A helical minibinder against a bacterial PD(D/E)XK endonuclease domain

The starting design was a 64-residue helical minibinder set against a bacterial PD(D/E)XK endonuclease domain-containing protein. Every structure and effect on binding described here came from prediction, and none was measured.

Target: MEFRDSASYGKRQEYIAVAELLKHNFDVYMTLVDDQGIDCVIRINHTRYLDVQIKARSKQAIPKDWAYYPRLQVPEGRNNHFFILYSEGANSYWTFPSSDIIRLANEQGTNVSMNRTGDNAGKYAIRAAGYSTVNDKCTPFPRFDKYRDENGFALIK

Starting binder: SIIEEIAENLAKEAVKEGGYAKRREERFYRFFKFILEEAKKSGSEEALEEAIDLLKELAEILTN

In silico complex, binder last:
Amino acid sequence: MEFRDSASYGKRQEYIAVAELLKHNFDVYMTLVDDQGIDCVIRINHTRYLDVQIKARSKQAIPKDWAYYPRLQVPEGRNNHFFILYSEGANSYWTFPSSDIIRLANEQGTNVSMNRTGDNAGKYAIRAAGYSTVNDKCTPFPRFDKYRDENGFALIK
Amino acid sequence: SIIEEIAENLAKEAVKEGGYAKRREERFYRFFKFILEEAKKSGSEEALEEAIDLLKELAEILTN
Repeated sequence: MEFRDSASYGKRQEYIAVAELLKHNFDVYMTLVDDQGIDCVIRINHTRYLDVQIKARSKQAIPKDWAYYPRLQVPEGRNNHFFILYSEGANSYWTFPSSDIIRLANEQGTNVSMNRTGDNAGKYAIRAAGYSTVNDKCTPFPRFDKYRDENGFALIK
Repeated sequence: SIIEEIAENLAKEAVKEGGYAKRREERFYRFFKFILEEAKKSGSEEALEEAIDLLKELAEILTN
């Protein structure tokens, strides 16, 4: 699959995630210019706006990658930036404040890491669920339950 | 326009079927219209048809 085709499919999944945000009554604004990695903005009130980056994985990916989100560019020092991760295979959303991603990458055994060297230095990766070949099932890791679905959406404030 | 009519009708239906406050209709309309306008930029009738199908899926999400 060419890069362009993958990007087109990812856009569809981003719209699905935005619909989920609207279902939860968030005040969502779509960005017109897509070159800064901000997919939408959520207005909390007239003085607080949250930048949101959406990353989605479809069942068209190989199952071990259904909830794996590599090469994330996570801004530092922000209290108004969130990643929303959607996995079709795990039927789950995770909402991570960007500061939590940075903190978790500095802890051991969290399934969140940052590359220290090479071309991807400074980029983060999250594995939010495990795939079982025995059960053919993608199961969210319990350590991220506070970010998952309703718990995660509740962090958007 | 036809895009505005489609987006408006779907937004009205989603608000009614999903039990949302009437004020949410404008937000759903703008979201649906945005998607249709993006598809229209391709100039392909097939892209527009696919976007309309996607809107139906999004409406299902909003009403369930």

The binder laid its second and third helices against the target helix running through Arg12, Tyr15, Ile16, Ala19, Leu22 and Lys23. Its second helix also reached a neighbouring loop and the strand bearing Asp27, Tyr29 and Met30. Each step altered the incumbent, the best design so far, and was judged against it.

The first step combined R27A and L58Y. Binder Arg27 had made a salt bridge with target Asp27 and a hydrogen bond with Tyr29, while Leu58 had rested on target Tyr15, Ile16 and Ala19. The pair scored far below the incumbent. No reliable binding arrangement emerged, and the blame could not be divided between the lost charge and the added bulk.

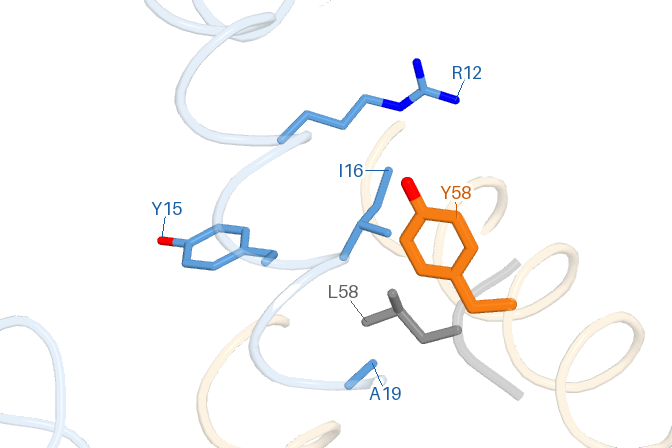
L58Y, with the old side chain in gray, the new one in orange, and target Arg12, Tyr15, Ile16 and Ala19 in blue. Throughout, dashed lines are the polar contacts of just the one model drawn; some don't hold up in repeat predictions, and the text doesn't count them.

L58K put a charged side chain into that same third-helix contact with Tyr15, Ile16 and Ala19. Predicted affinity decreased sharply. Lysine kept only Ile16, and binder Phe31 and Phe34 both came off target Tyr15. A charge is costly to strip of water, and this nonpolar patch probably offered nothing in return.

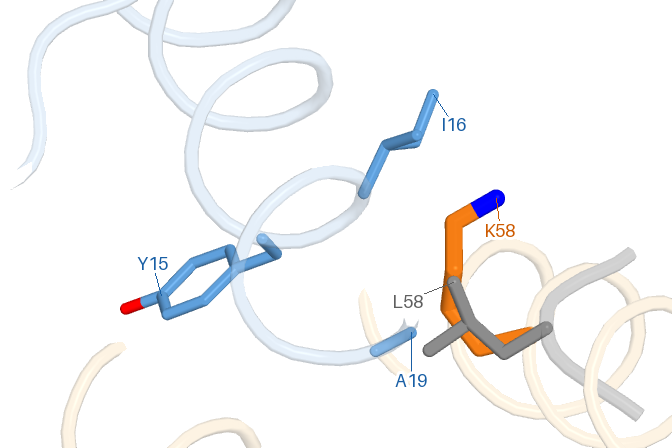
L58K beside target Tyr15, Ile16 and Ala19.

F34H changed a second-helix ring that had leaned on target Tyr15 and Met30. It was predicted to improve binding and joined the incumbent. Histidine kept both partners, and binder Phe31 now reached Met30 too. The smaller, more polar ring may have let its neighbour settle closer.

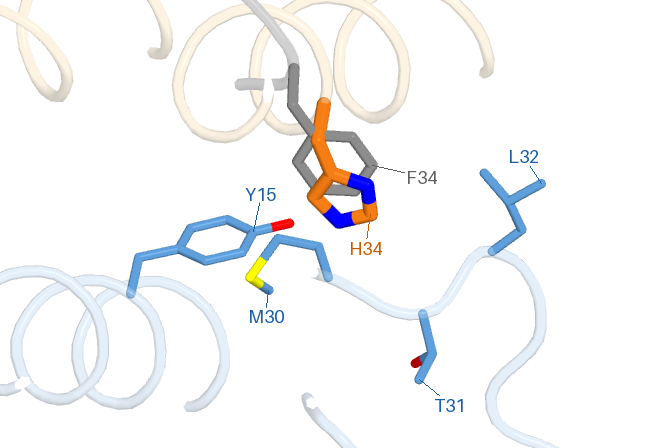
F34H with target Tyr15, Met30, Thr31 and Leu32.

Next, F28T replaced the second-helix phenylalanine covering target Leu22. The variant scored far below the incumbent. Threonine hardly reached Leu22, and binder Arg24 lost its hydrogen bond to that residue's backbone. New polar contacts from binder Arg27 and Arg30 evidently could not make up for the missing hydrophobic cover.

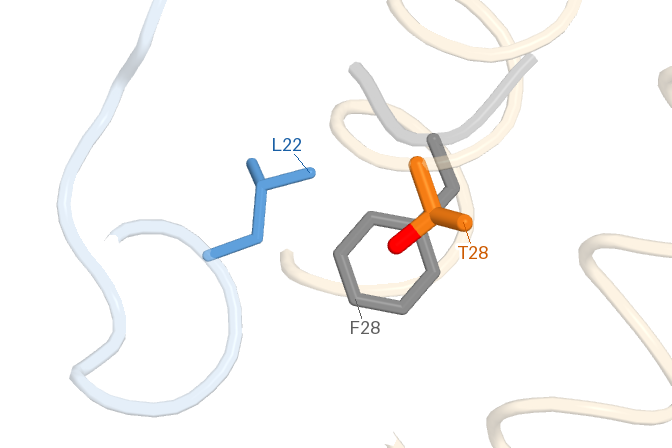
F28T next to target Leu22.

E57D shortened the third-helix acid that formed a salt bridge with target Arg12. The swap was predicted to be harmless but no improvement, and the incumbent stayed. Aspartate kept the bridge, suggesting that charge mattered more than reach.

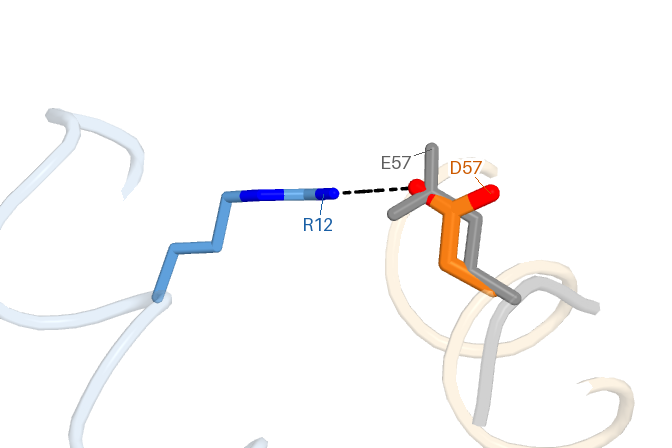
E57D facing target Arg12.

L62Q introduced an amide near the end of the third helix, where leucine had touched target Ala19, Leu22 and Lys23. It was predicted to impair binding severely. Glutamine retained only Lys23, and the binder shifted on the target. A polar group was probably a poor match for the hydrocarbon side chains of Ala19 and Leu22.

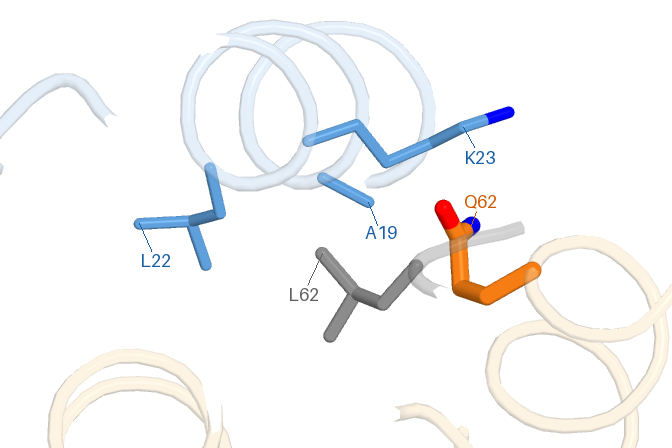
L62Q among target Ala19, Leu22 and Lys23.

L54A trimmed the third-helix leucine lying against target Arg12 and Tyr15. Predicted affinity fell steeply, and the binder could no longer be placed with confidence. A methyl group was presumably too short to reach the tyrosine ring and the arginine's aliphatic stem.

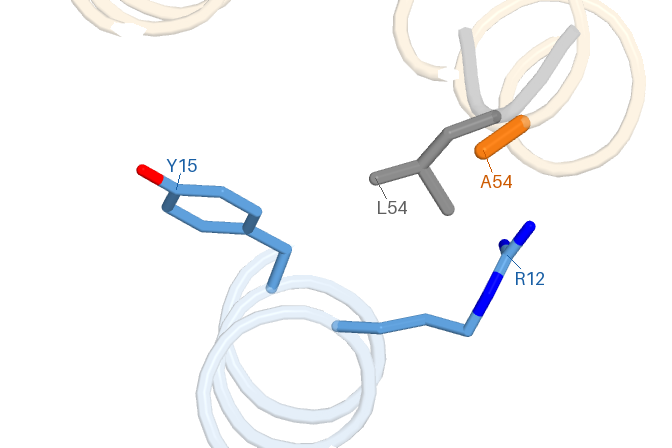
L54A, overlaid on the earlier design's pose, with target Arg12 and Tyr15.

E57R and N64H came together. Glu57 had paired with target Arg12, and the backbone of the terminal Asn64 had hydrogen-bonded to target Lys23. This design scored below the incumbent. Both interactions disappeared: the new arginine merely grazed target Ile16 and Tyr86, and the histidine only brushed Lys23. Like charges near Arg12 were a plausible cause, though the two swaps were not separated.

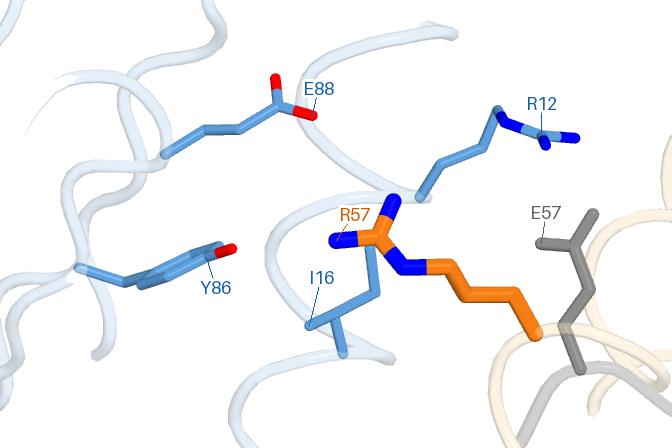
E57R amid target Arg12, Ile16, Tyr86 and Glu88.

L58R returned to the leucine seated on target Tyr15, Ile16 and Ala19. The swap was predicted to be very harmful and yielded no dependable complex. As with lysine, a long, charged side chain seemed ill suited to this hydrophobic seat.

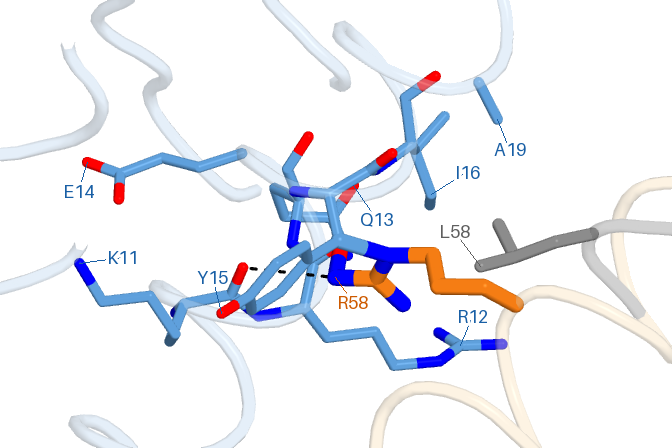
L58R against the target stretch that includes Arg12, Tyr15, Ile16 and Ala19.

R24L and R27I exchanged two second-helix arginines for hydrophobic residues. Arg24 had hydrogen-bonded to target Asn25 and the backbones of Leu22 and Phe26; Arg27 had bridged to Asp27 and lain on Tyr29. Together the swaps scored far below the incumbent, leaving the binder's position uncertain. Neither new side chain could donate a hydrogen bond, which likely mattered on this oxygen-rich surface, although their separate costs were unknown.

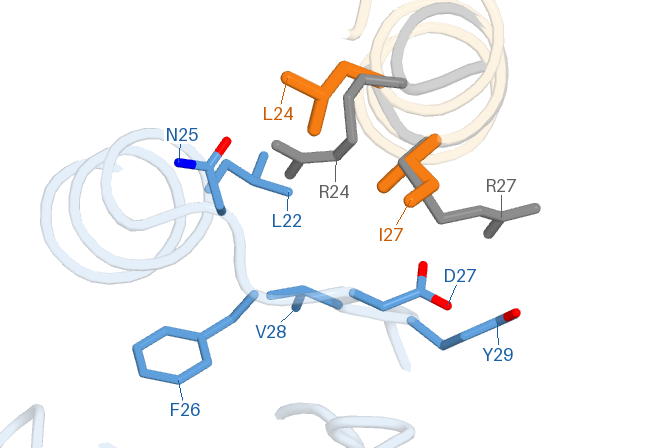
R24L and R27I, overlaid on the earlier design's pose, near target Leu22, Asn25, Phe26, Asp27 and Tyr29.

Another step joined E57I, at the salt bridge to target Arg12, with L62A, at the contact with Ala19, Leu22 and Lys23. Predicted affinity decreased greatly. The binder moved, with Ile57 scarcely meeting Arg12 and Ala62 scarcely meeting Lys23. Losing either the charge pair or the nonpolar packing could have been responsible.

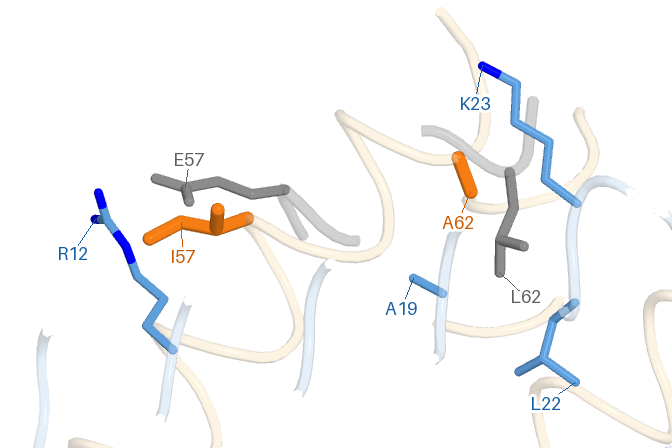
L62A and E57I with target Arg12, Ala19, Leu22 and Lys23.

I61F enlarged a third-helix residue resting on target Ile16 and Ala19. It scored about level with the incumbent and was not adopted. The ring added contacts with target Glu20 and Lys23, and the residue's backbone hydrogen-bonded to Lys23. However, binder His34, Leu58 and Leu62 lost touch with Tyr15, Ala19 and Leu22, respectively, so gains and losses may have cancelled.

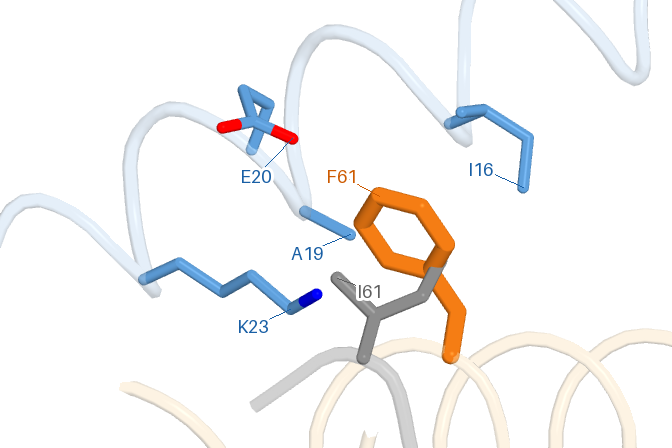
I61F alongside target Ile16, Ala19, Glu20 and Lys23.

F31R altered the second-helix ring that spanned target Tyr15, Val18, Ala19, Leu22 and Met30. It was predicted to impair binding badly, and no convincing pose remained. Arginine would have brought a charge into the middle of the hydrophobic patch while probably filling it less well.

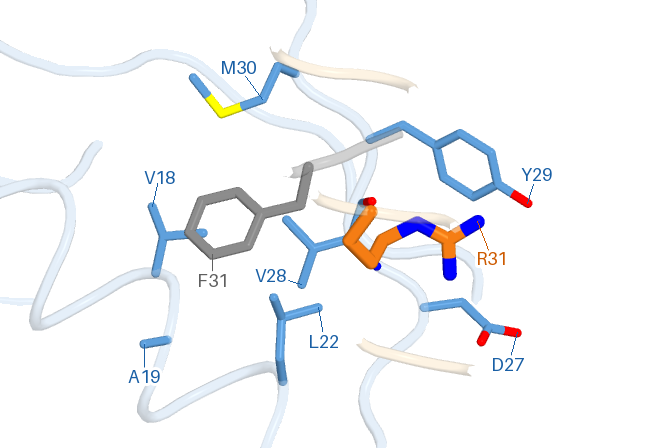
F31R near target Val18, Ala19, Leu22, Asp27 and Met30.

E57I was then made alone, replacing the acid paired with target Arg12. It scored far below the incumbent, with no trustworthy placement. This swap could therefore have accounted for the earlier result with L62A, leaving alanine's own effect unsettled. The lost salt bridge was the likely cause, though the contacts did not explain why the variant carrying Arg57 had suffered less.

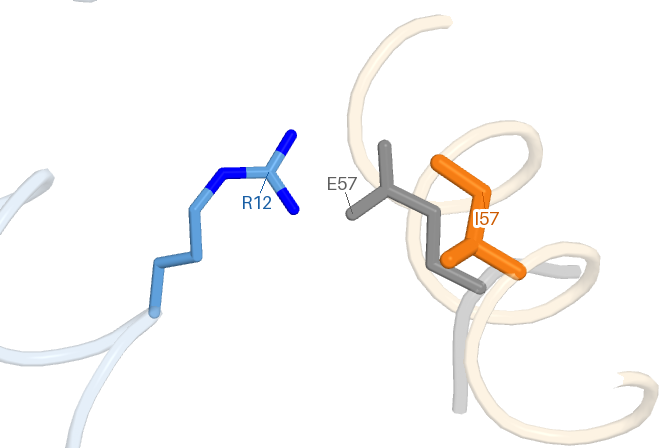
E57I, overlaid on the earlier design's pose, opposite target Arg12.

R23K and L62I were made together. Binder Arg23 had no lasting contact with the target, whereas Leu62 had touched Ala19, Leu22 and Lys23. Predicted affinity increased, and both swaps passed into the incumbent. Binder Lys23 likewise made no stable contact, while Ile62 held Ala19 and Leu22 but released target Lys23. Binder Arg24 gained a hydrogen bond to that lysine's backbone, and Arg27 left Tyr29 to bond with Asn25. Isoleucine may have fitted the nonpolar surface better, but neither swap could be credited alone.

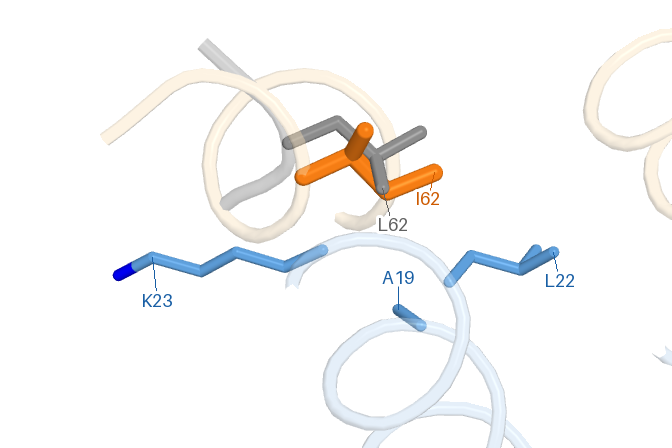
L62I beside target Ala19, Leu22 and Lys23.

E57D was repeated on this new incumbent, again shortening the partner of target Arg12. Predicted affinity was essentially unchanged, and glutamate stayed. The salt bridge survived once more, supporting the view that either acid would serve.

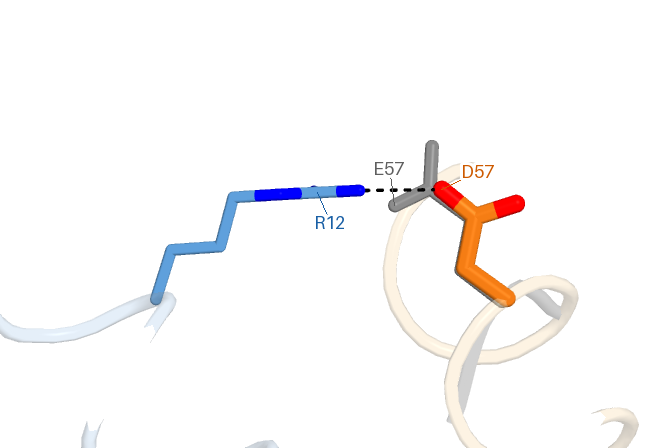
E57D in the updated binder, with target Arg12.

L58F placed an aromatic ring where leucine had met target Tyr15, Ile16 and Ala19. It was predicted to be strongly harmful. The ring left Ile16 and extended to Val18 and Leu22, while binder Arg24 lost its bonds to the backbones of target Leu22 and Lys23. Its bulk probably disturbed the fit, implying that shape counted here as well as hydrophobicity.

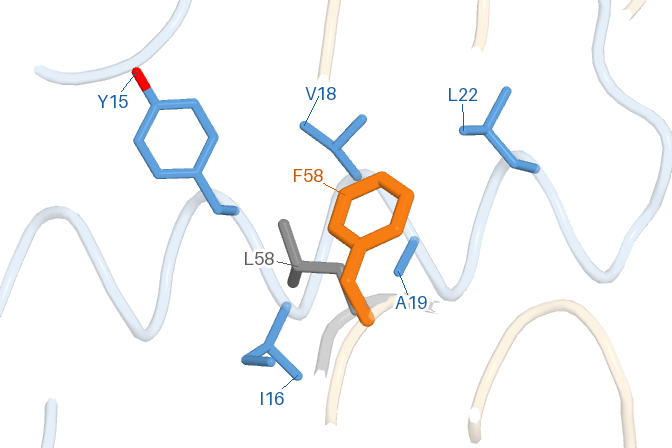
L58F among target Tyr15, Ile16, Val18, Ala19 and Leu22.

The best design overall carried F34H, R23K and L62I. It scored far above the starting design, and its interface was predicted with confidence.

Final binder: SIIEEIAENLAKEAVKEGGYAKKREERFYRFFKHILEEAKKSGSEEALEEAIDLLKELAEIITN

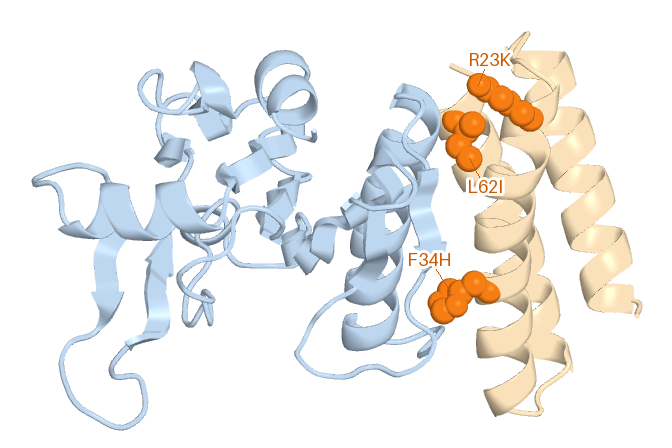
The whole final complex, with the target pale blue, the binder pale orange, and side chains that differ from the start as orange spheres.

The predictions favored a closely fitted hydrophobic centre over the target helix. That meant phenylalanine at binder positions 28 and 31 to cover Leu22 and the patch around it, and leucine at 54 and 58 against Tyr15 and its neighbours. Position 62 suited a branched aliphatic residue, 61 accepted isoleucine or phenylalanine, and 34 preferred histidine to phenylalanine.

Around that centre, they favored an acid at 57 facing target Arg12, and arginines at 24 and 27, tested only in combined swaps, for the backbone oxygens, Asn25 and Asp27. In the final model, binder Arg30 also paired with target Asp27 and Glu50 with Arg4, though neither was varied. The changes to avoid were a positive charge at 31 or 58, an aromatic ring at 58, small side chains at 28 or 54, a polar one at 62, and loss of the acid at 57.